Target, the addiction module protein from Gammaproteobacteria: MKTLENYPIVELKLIYHLLSAQVPLHPELIESELLRDIQSCLLHQAMIEGIEVSTHEAWTEWLIRK

Starting nanobody, numbered sequentially along its chain: QVQLQESGGGLVQAGDSLRLSCAASGRTFSIFKVGWFRQAPGKEREFVAGIVLFFGMTHYADFVKGRFTISRDNVKNTVYLQMNSLKPEDTAVYYCAASPLFGRLTDPEAYDYWGQGTQVTVSS

Computed backbone of the complex, before any changes:
């Protein structure tokens, strides 16, 4: 069974970015365990890369960066 | 690592207002949602109000009925709970909680960081 950590980070970033943008239209996404797990994986990856994620803007910039 | 500190509690009369503050310090950029919970003596901790900071979306417990308002000041890394028309049954220790992650706003288990609490006492 493949874990989230085994998928390409670029794919996880894209999926997270696109789905999180839909939250205002689909508020039930706030409760999504899948989005929570993807988010957690991405936060961990940003830490591994030594990215100083100090603001919401910095987080968003990292998400859209290839 | 995030630290939360509540303030603004105190003793007031029924009908009065109070504004609680939840000041965040440490790695605050990762805070995604904030919730206010309360616990009266001999009772379980219960959800009061929550906000998803990223989207500005708010949710309130049914007993609030428009009396309380949750808000934020991103410059100060502070979330507020404005409590109007206070009743004796609002007497409790109020806790703020925060998490970097998606999750149900009303569920205490969805929050990773907790403040130490601030006492609100409403006398008749």
């Amino acid at each position: 069974m493949k874990t989230l950590e085994n998928y390409p980070i670029v794919e996880l970033k894209l999926i997270y970015h696109l789905l999180s943008a839909q939250v205002p239209l689909h508020p039930e996404l706030i409760e999504s365990e899948l989005l929570r797990d993807i988010q957690s994986c991405l936060l961990h990856q940003a830490m591994i890369e030594g990215i100083e994620v100090s603001t919401h803007e910095a987080w968003t910039e990292w998400l859209i960066r290839k | 690592q995030v630290q939360l500190q509540e303030s603004g509690g105190g003793l007031v009369q029924a009908g009065d207002s109070l504004r609680l503050s939840c000041a965040a310090s440490g790695r605050t950029f990762s805070i995604f949602k904030v919730g206010w919970f309360r616990q009266a003596p001999g009772k379980e901790r219960e959800f009061v109000a929550g906000i998803v900071l990223f989207f500005g979306m708010t949710h309130y417990a049914d007993f609030v009925k428009g009396r309380f308002t949750i808000s934020r000041d991103n410059v100060k890394n502070t979330v507020y709970l404005q409590m109007n028309s206070l009743k004796p049954e609002d007497t409790a220790v109020y806790y703020c909680a925060a998490s970097p992650l998606f999750g149900r706003l009303t569920d205490p288990e969805a929050y990773d960081y907790w403040g130490q609490g601030t006492q609100v006492t409403v006398s008749s």

All structures and binding effects here are inferred by computation, and none has been measured.

Problem: Would the nanobody mutation R27→Y likely compromise its hold on the target?

Solution: Unlikely; the hold is predicted to tighten, and this candidate becomes the current lead. In CDR1, R27 has no lasting contact, and tyrosine only grazes target S54. The benefit may be indirect: nearby, binder F29 trades target S54 for L43, and binder S30 gains a backbone hydrogen bond with target V53.

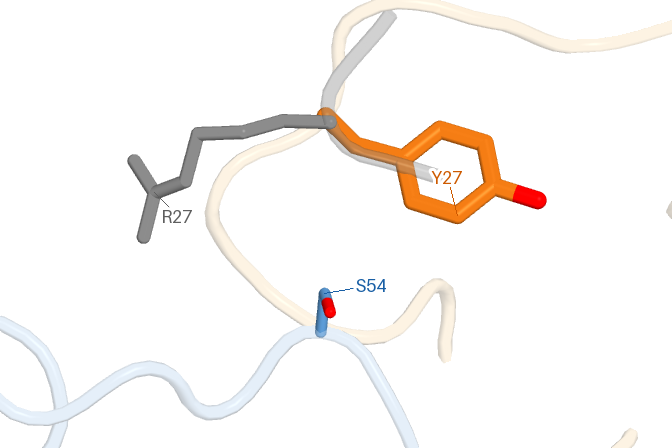
R27→Y beside target S54, with old side chains gray, new ones orange and target residues blue. Dashes in these pictures mark polar contacts in a single prediction; the text goes by what most predictions agree on, which may be fewer bonds.

Problem: Label Y27→R + F29→S + F54→K + F55→Y as gain, loss or neutral for binding.

Solution: A predicted loss. In CDR1, R27 forms a salt bridge with target E52, but S29 gives up phenylalanine's contacts with target L43 and M47 for a backbone bond to S54. In CDR2, K54 loses target W59 and only brushes H56, while Y55 bonds to the target's S20 backbone. The new polar links apparently fail to repay the lost hydrophobic contact.

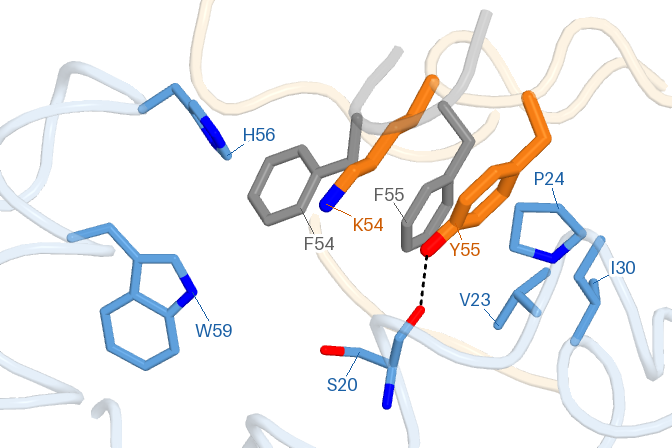
F55→Y and F54→K with target S20, V23, P24, I30, H56 and W59.

Problem: Is S30→K + F54→Y + L101→M + F102→R likely to harm binding?

Solution: Yes, likely very harmful. The candidate cannot be placed reliably on the target. In the current lead, F102 of CDR3 sits among target Y16, V23, L29, I30 and L35. Burying arginine's charge in this largely nonpolar pocket is a plausible cause, though the other mutations may contribute.

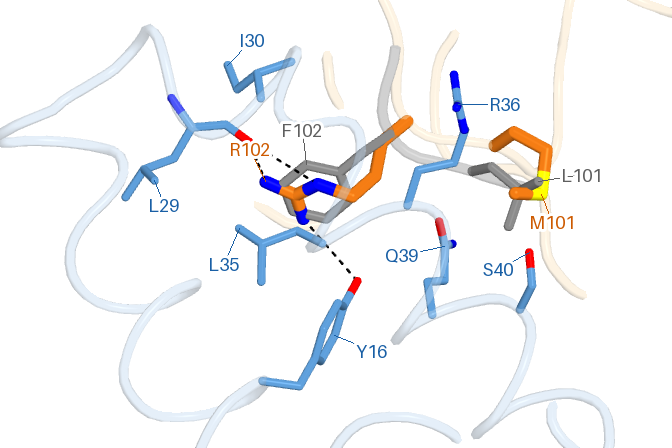
F102→R and L101→M with target Y16, L29, I30, L35, R36, Q39 and S40.

Problem: Is binding enhanced by Y27→D + S30→Y + P100→G + L101→K?

Solution: No, it is predicted to fall sharply, and no dependable complex emerges. Glycine removes the proline ring that rests on target L43, lysine brings positive charge toward target R36, and tyrosine may crowd the binder's backbone bond to target V53. These remain guesses from the current lead's structure.

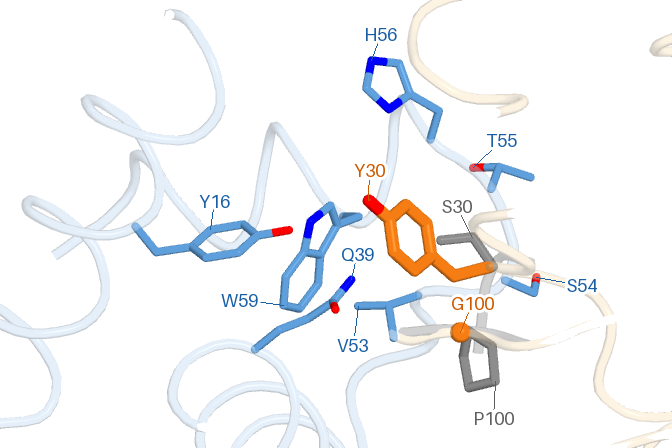
S30→Y and P100→G overlaid on the current lead's pose, near target Q39, V53, T55 and H56.

Problem: Would F102→L + A110→K likely compromise the nanobody's hold?

Solution: Unlikely; the modelled hold tightens, and both mutations carry forward. L102 reaches less of the pocket than phenylalanine but keeps target I30 and L35 and adds a backbone hydrogen bond to R36. Also in CDR3, K110 turns an idle position into a salt bridge with target E33, despite lying near the positive R36. Either mutation could account for the gain.

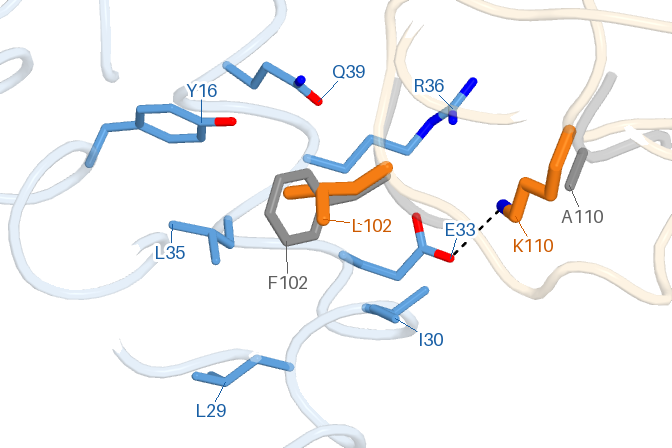
F102→L and A110→K with target Y16, L29, I30, E33, L35, R36 and Q39.

Problem: Is I31→Q + F32→N a gain, a loss or neutral?

Solution: A large predicted loss. These CDR1 residues only skim the target, I31 at H56 and F32 at Y16 and Q39. Yet with polar replacements, binder F55 loses target P24 and binder L102 loses target I30. The hydrophobic pair may support the surrounding binding loops.

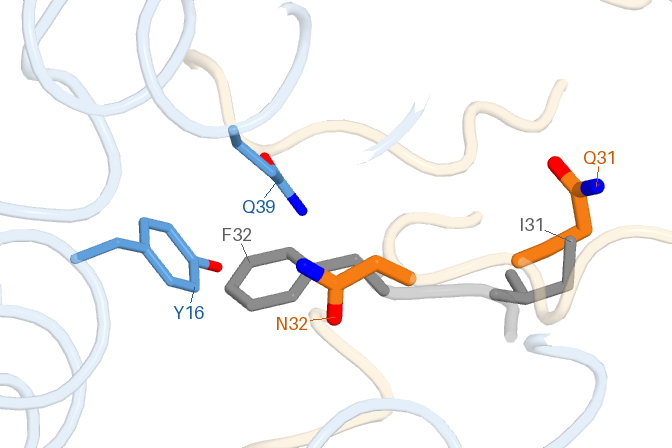
F32→N and I31→Q with target Y16 and Q39.

Problem: Is F29→Y + F54→K + M57→I + P100→L likely to be harmful?

Solution: No, likely beneficial, and this becomes the current lead. Y29 keeps its ring against target L43, M47 and V53 and adds a hydrogen bond to the I51 backbone, something phenylalanine's side chain cannot do. Binder T28 gains a backbone bond with target V53. K54, I57 and L100 largely preserve their predecessors' contacts, so the closer fit to the target loop is a plausible, unproven explanation.

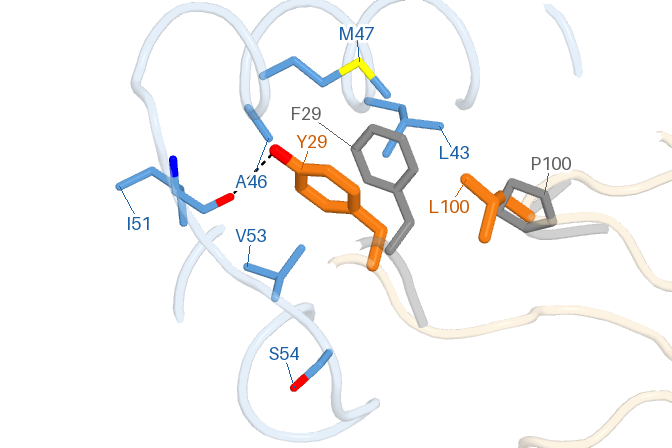
F29→Y and P100→L with target L43, A46, M47, I51, V53 and S54.

Problem: Does I57→S enhance binding?

Solution: No, predicted binding is diminished. Isoleucine in CDR2 lies against target V23 and I30, whereas serine keeps no lasting contact. Since it is the only mutation, this suggests that the patch needs a nonpolar side chain long enough to reach it.

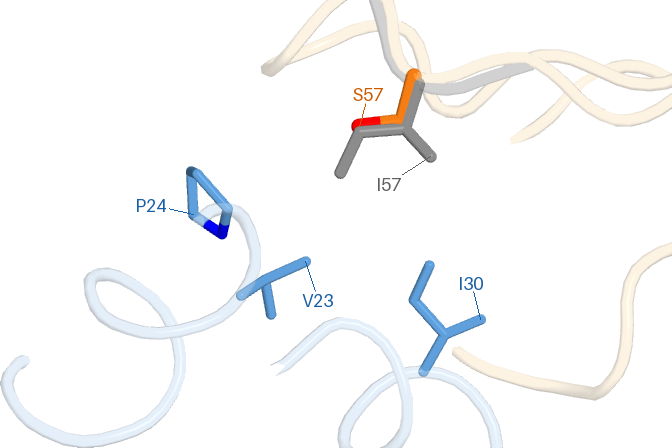
I57→S with target V23, P24 and I30.

Problem: Would Y27→F + I31→V + V52→S + F55→I likely compromise the hold?

Solution: Yes, likely severely, with no trustworthy bound arrangement. In the current lead, V52 meets target I30 and F55 covers target V23 and P24. Making one polar and the other smaller could uncover this hydrophobic surface, although the CDR1 mutations cannot be excluded.

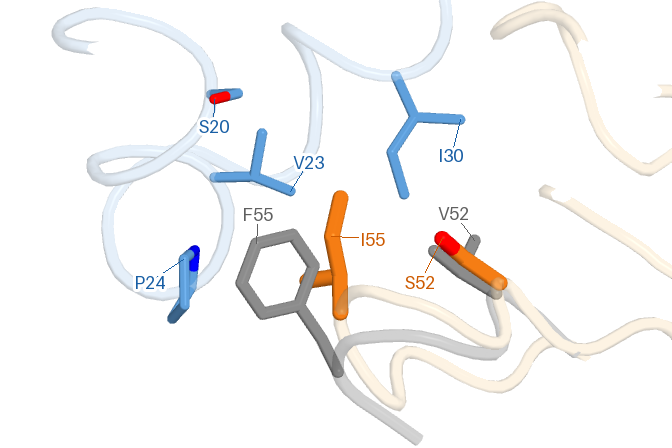
F55→I and V52→S with target S20, V23, P24 and I30.

Problem: Label T28→L + L102→D as gain, loss or neutral.

Solution: A predicted loss. L28 retains threonine's contacts, including the backbone bonds to target V53 and S54. D102 keeps its backbone bonds to target R36 and Q39 but loses the side-chain contacts, including I30 and L35. A carboxylate poorly suited to that pocket is the likelier cause.

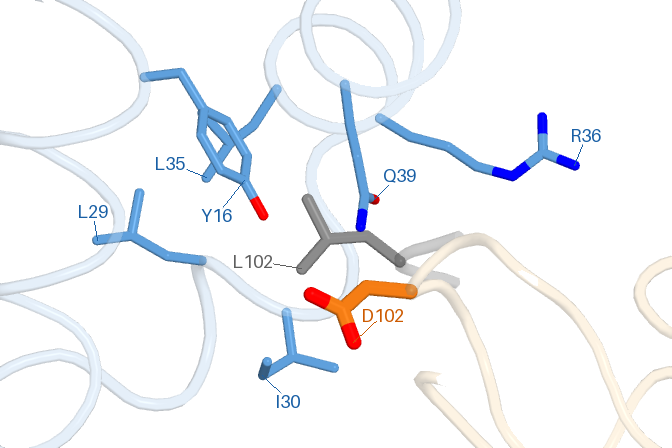
L102→D with target Y16, L29, I30, L35, R36 and Q39.

Problem: Is S30→I + I31→M + L100→S + L101→W likely to harm binding?

Solution: Yes, the predicted harm is large. I30 touches more of the target, from S54 to W59, but its binder neighbor T28 loses a backbone bond to target V53. S100 no longer reaches target L43, and W101 leaves target R36 and S40 for L43. The added bulk seems to disturb the existing fit.

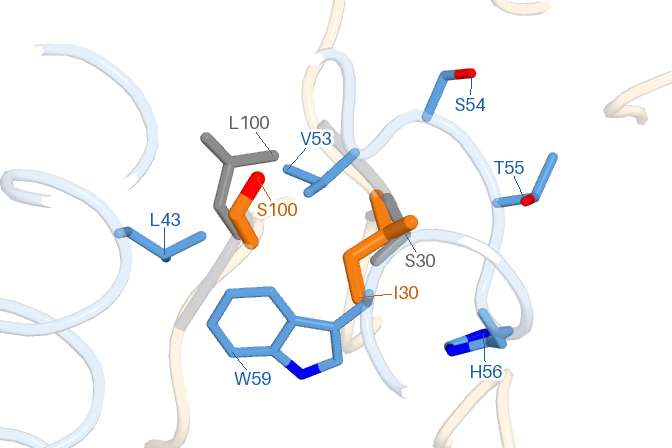
S30→I and L100→S with target L43, V53, S54, T55, H56 and W59.

Problem: Is binding enhanced by Y27→V + V34→M + S99→A + T106→S?

Solution: Yes, it is predicted to be enhanced, and all four mutations enter the current lead. V27 touches target S54 more lightly than tyrosine does, and the other three positions have no lasting target contact before or after. The contacts do not explain this gain.

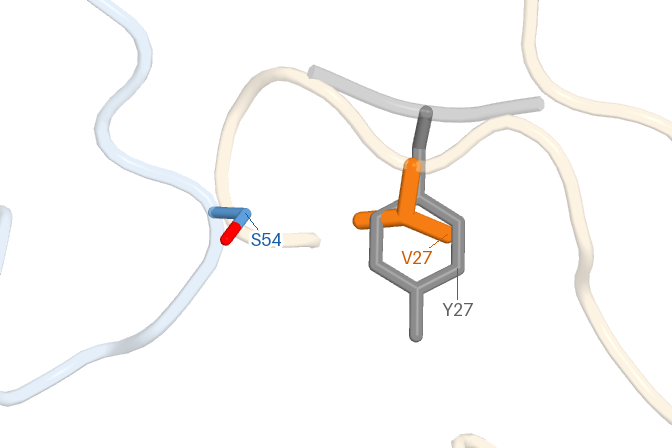
Y27→V beside target S54.

Problem: Would S30→G + L101→N likely compromise the hold?

Solution: Yes, a much weaker hold is expected. G30 keeps the backbone bond to target V53 but loses T55 and H56. N101 hydrogen-bonds to target S40, yet gives up leucine's snug contact with Q39 and S40, while binder L100 loses target L43. A new hydrogen bond again seems a poor trade for close packing.

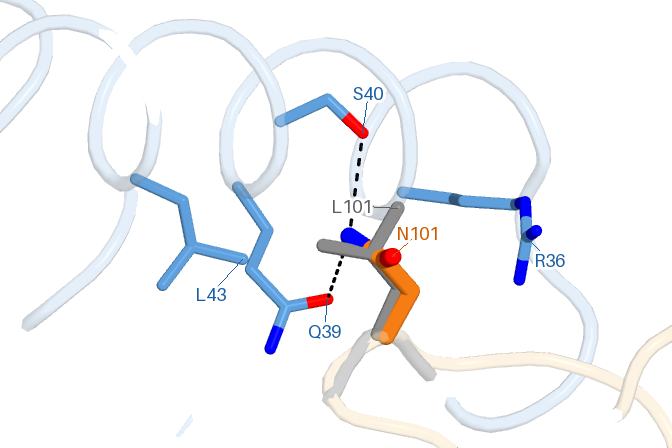
L101→N with target R36, Q39, S40 and L43.

Problem: Is L53→V + F55→Y + I57→L + L101→G a gain, a loss or neutral?

Solution: A large predicted loss. The CDR2 mutations preserve their contacts, and Y55 even adds a bond to the target's S20 backbone. G101, however, scarcely reaches target R36 and Q39, and binder L100 again loses target L43. Removing the side chain at 101 is the main suspect.

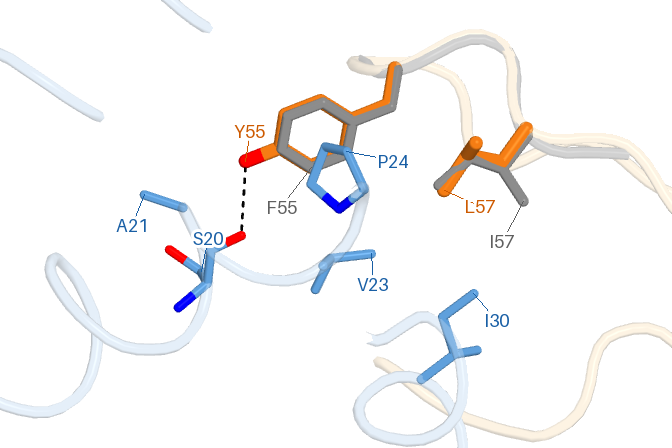
F55→Y and I57→L with target S20, A21, V23, P24 and I30.

Problem: Is Y29→F + L100→P + L101→G + L102→F likely to be harmful?

Solution: Yes, likely very harmful, and the model settles on no reliable placement. Three mutations restore starting residues, which together allow a bound structure in the original nanobody. Suspicion therefore falls on G101, which strips away the leucine lying along the target helix at R36, Q39 and S40.

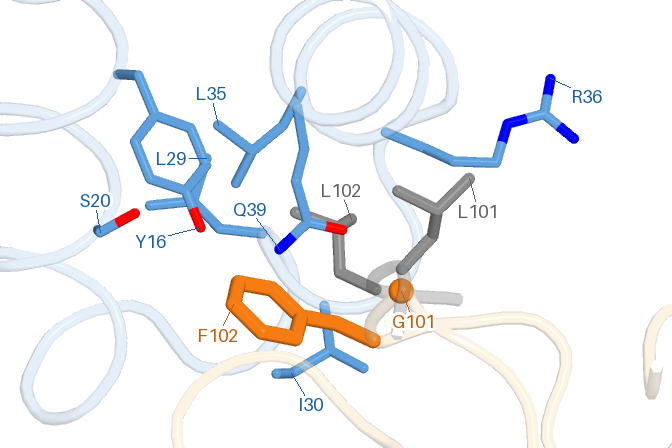
L102→F and L101→G with target Y16, S20, L29, I30, L35, R36 and Q39.

Problem: Does Y29→E + S30→N + L53→M + L102→F enhance binding?

Solution: No, computed binding is diminished. F102 reaches more of the pocket, but E29 leaves target L43, A46, M47 and V53 for T55 and H56. The backbone bonds from binder positions 28 and 30 to the target loop also vanish. Losing the aromatic anchor probably helps unseat CDR1.

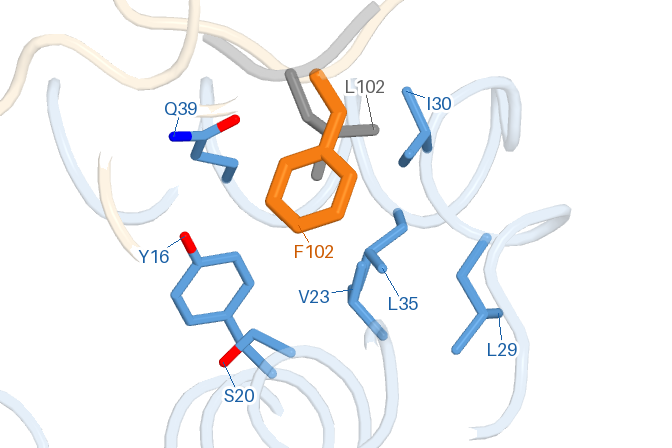
L102→F with target Y16, S20, V23, L29, I30, L35 and Q39.

Problem: Would L53→G + L100→F likely compromise the hold?

Solution: Yes, likely by a wide margin, and the bound position becomes uncertain. L53 only grazes target H56, but glycine could loosen CDR2. Phenylalanine may be too bulky where L100 fits against target L43. Neither effect is isolated.

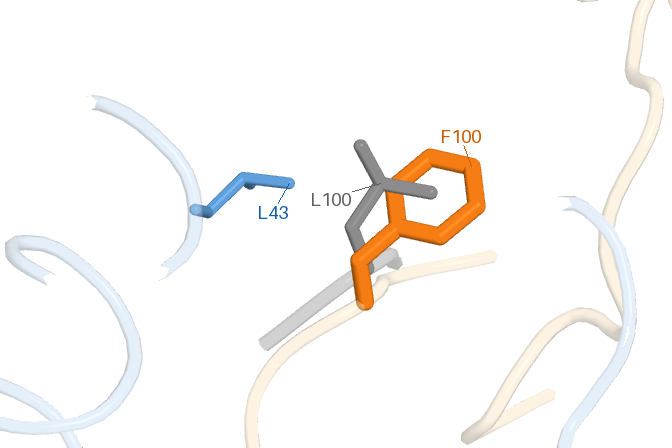
L100→F overlaid on the current lead's pose beside target L43.

Problem: Label Y29→S + F55→W + I57→S + K110→R as gain, loss or neutral.

Solution: A large predicted loss. W55 and R110 keep their predecessors' contacts and add a little. However, S29 abandons target L43, A46 and M47 to bond with the S54 and T55 backbone, binder T28 loses its backbone bonds, and S57 loses target V23. Giving up both hydrophobic patches probably drives the decline.

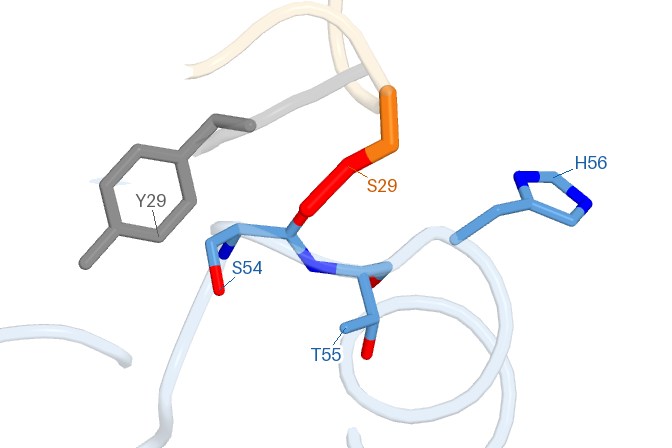
Y29→S near target S54, T55 and H56, with the earlier binder overlaid on the new pose.

The best design overall combines R27→V + F29→Y + V34→M + F54→K + M57→I + S99→A + P100→L + F102→L + T106→S + A110→K. It is predicted to bind far better than the start, with a confidently modelled interface.

Final sequence: QVQLQESGGGLVQAGDSLRLSCAASGVTYSIFKMGWFRQAPGKEREFVAGIVLKFGITHYADFVKGRFTISRDNVKNTVYLQMNSLKPEDTAVYYCAAALLLGRLSDPEKYDYWGQGTQVTVSS

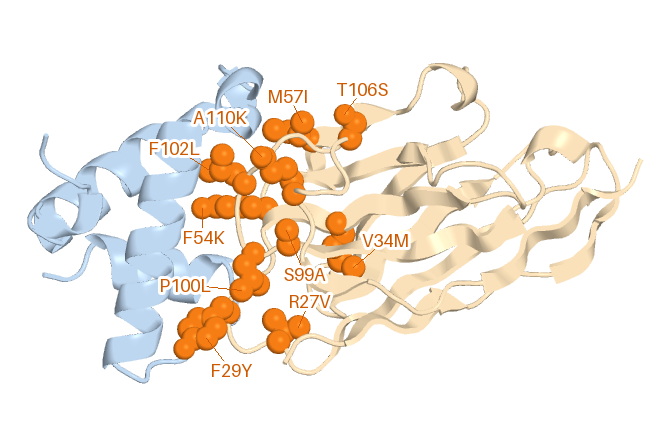
The final complex, with the target pale blue, the binder pale orange and mutated side chains as orange spheres.

For this target, the predictions favor hydrophobic anchors framed by backbone hydrogen bonds. In CDR3, they favor leucines at 100, 101 and 102, covering the target helix from L35 to L43 and the adjoining I30. Backbone bonds to target I30, R36 and Q39 secure this loop, and binder R104 and K110 pair with target E31 and E33.

In CDR1, they favor tyrosine at 29 against target L43, A46 and M47, with T28 and a small S30 bonding to the target's V53–S54 backbone, and hydrophobic residues at 31 and 32. In CDR2, nonpolar V52, F55 and I57 cover target V23, P24 and I30.

The predictions argue against charge at binder position 102, small or polar replacements at 29 and 57, and replacing L101 or S30. Apart from the results at 27 and 57, these preferences rest on combined mutations, so they are less certain for any single position.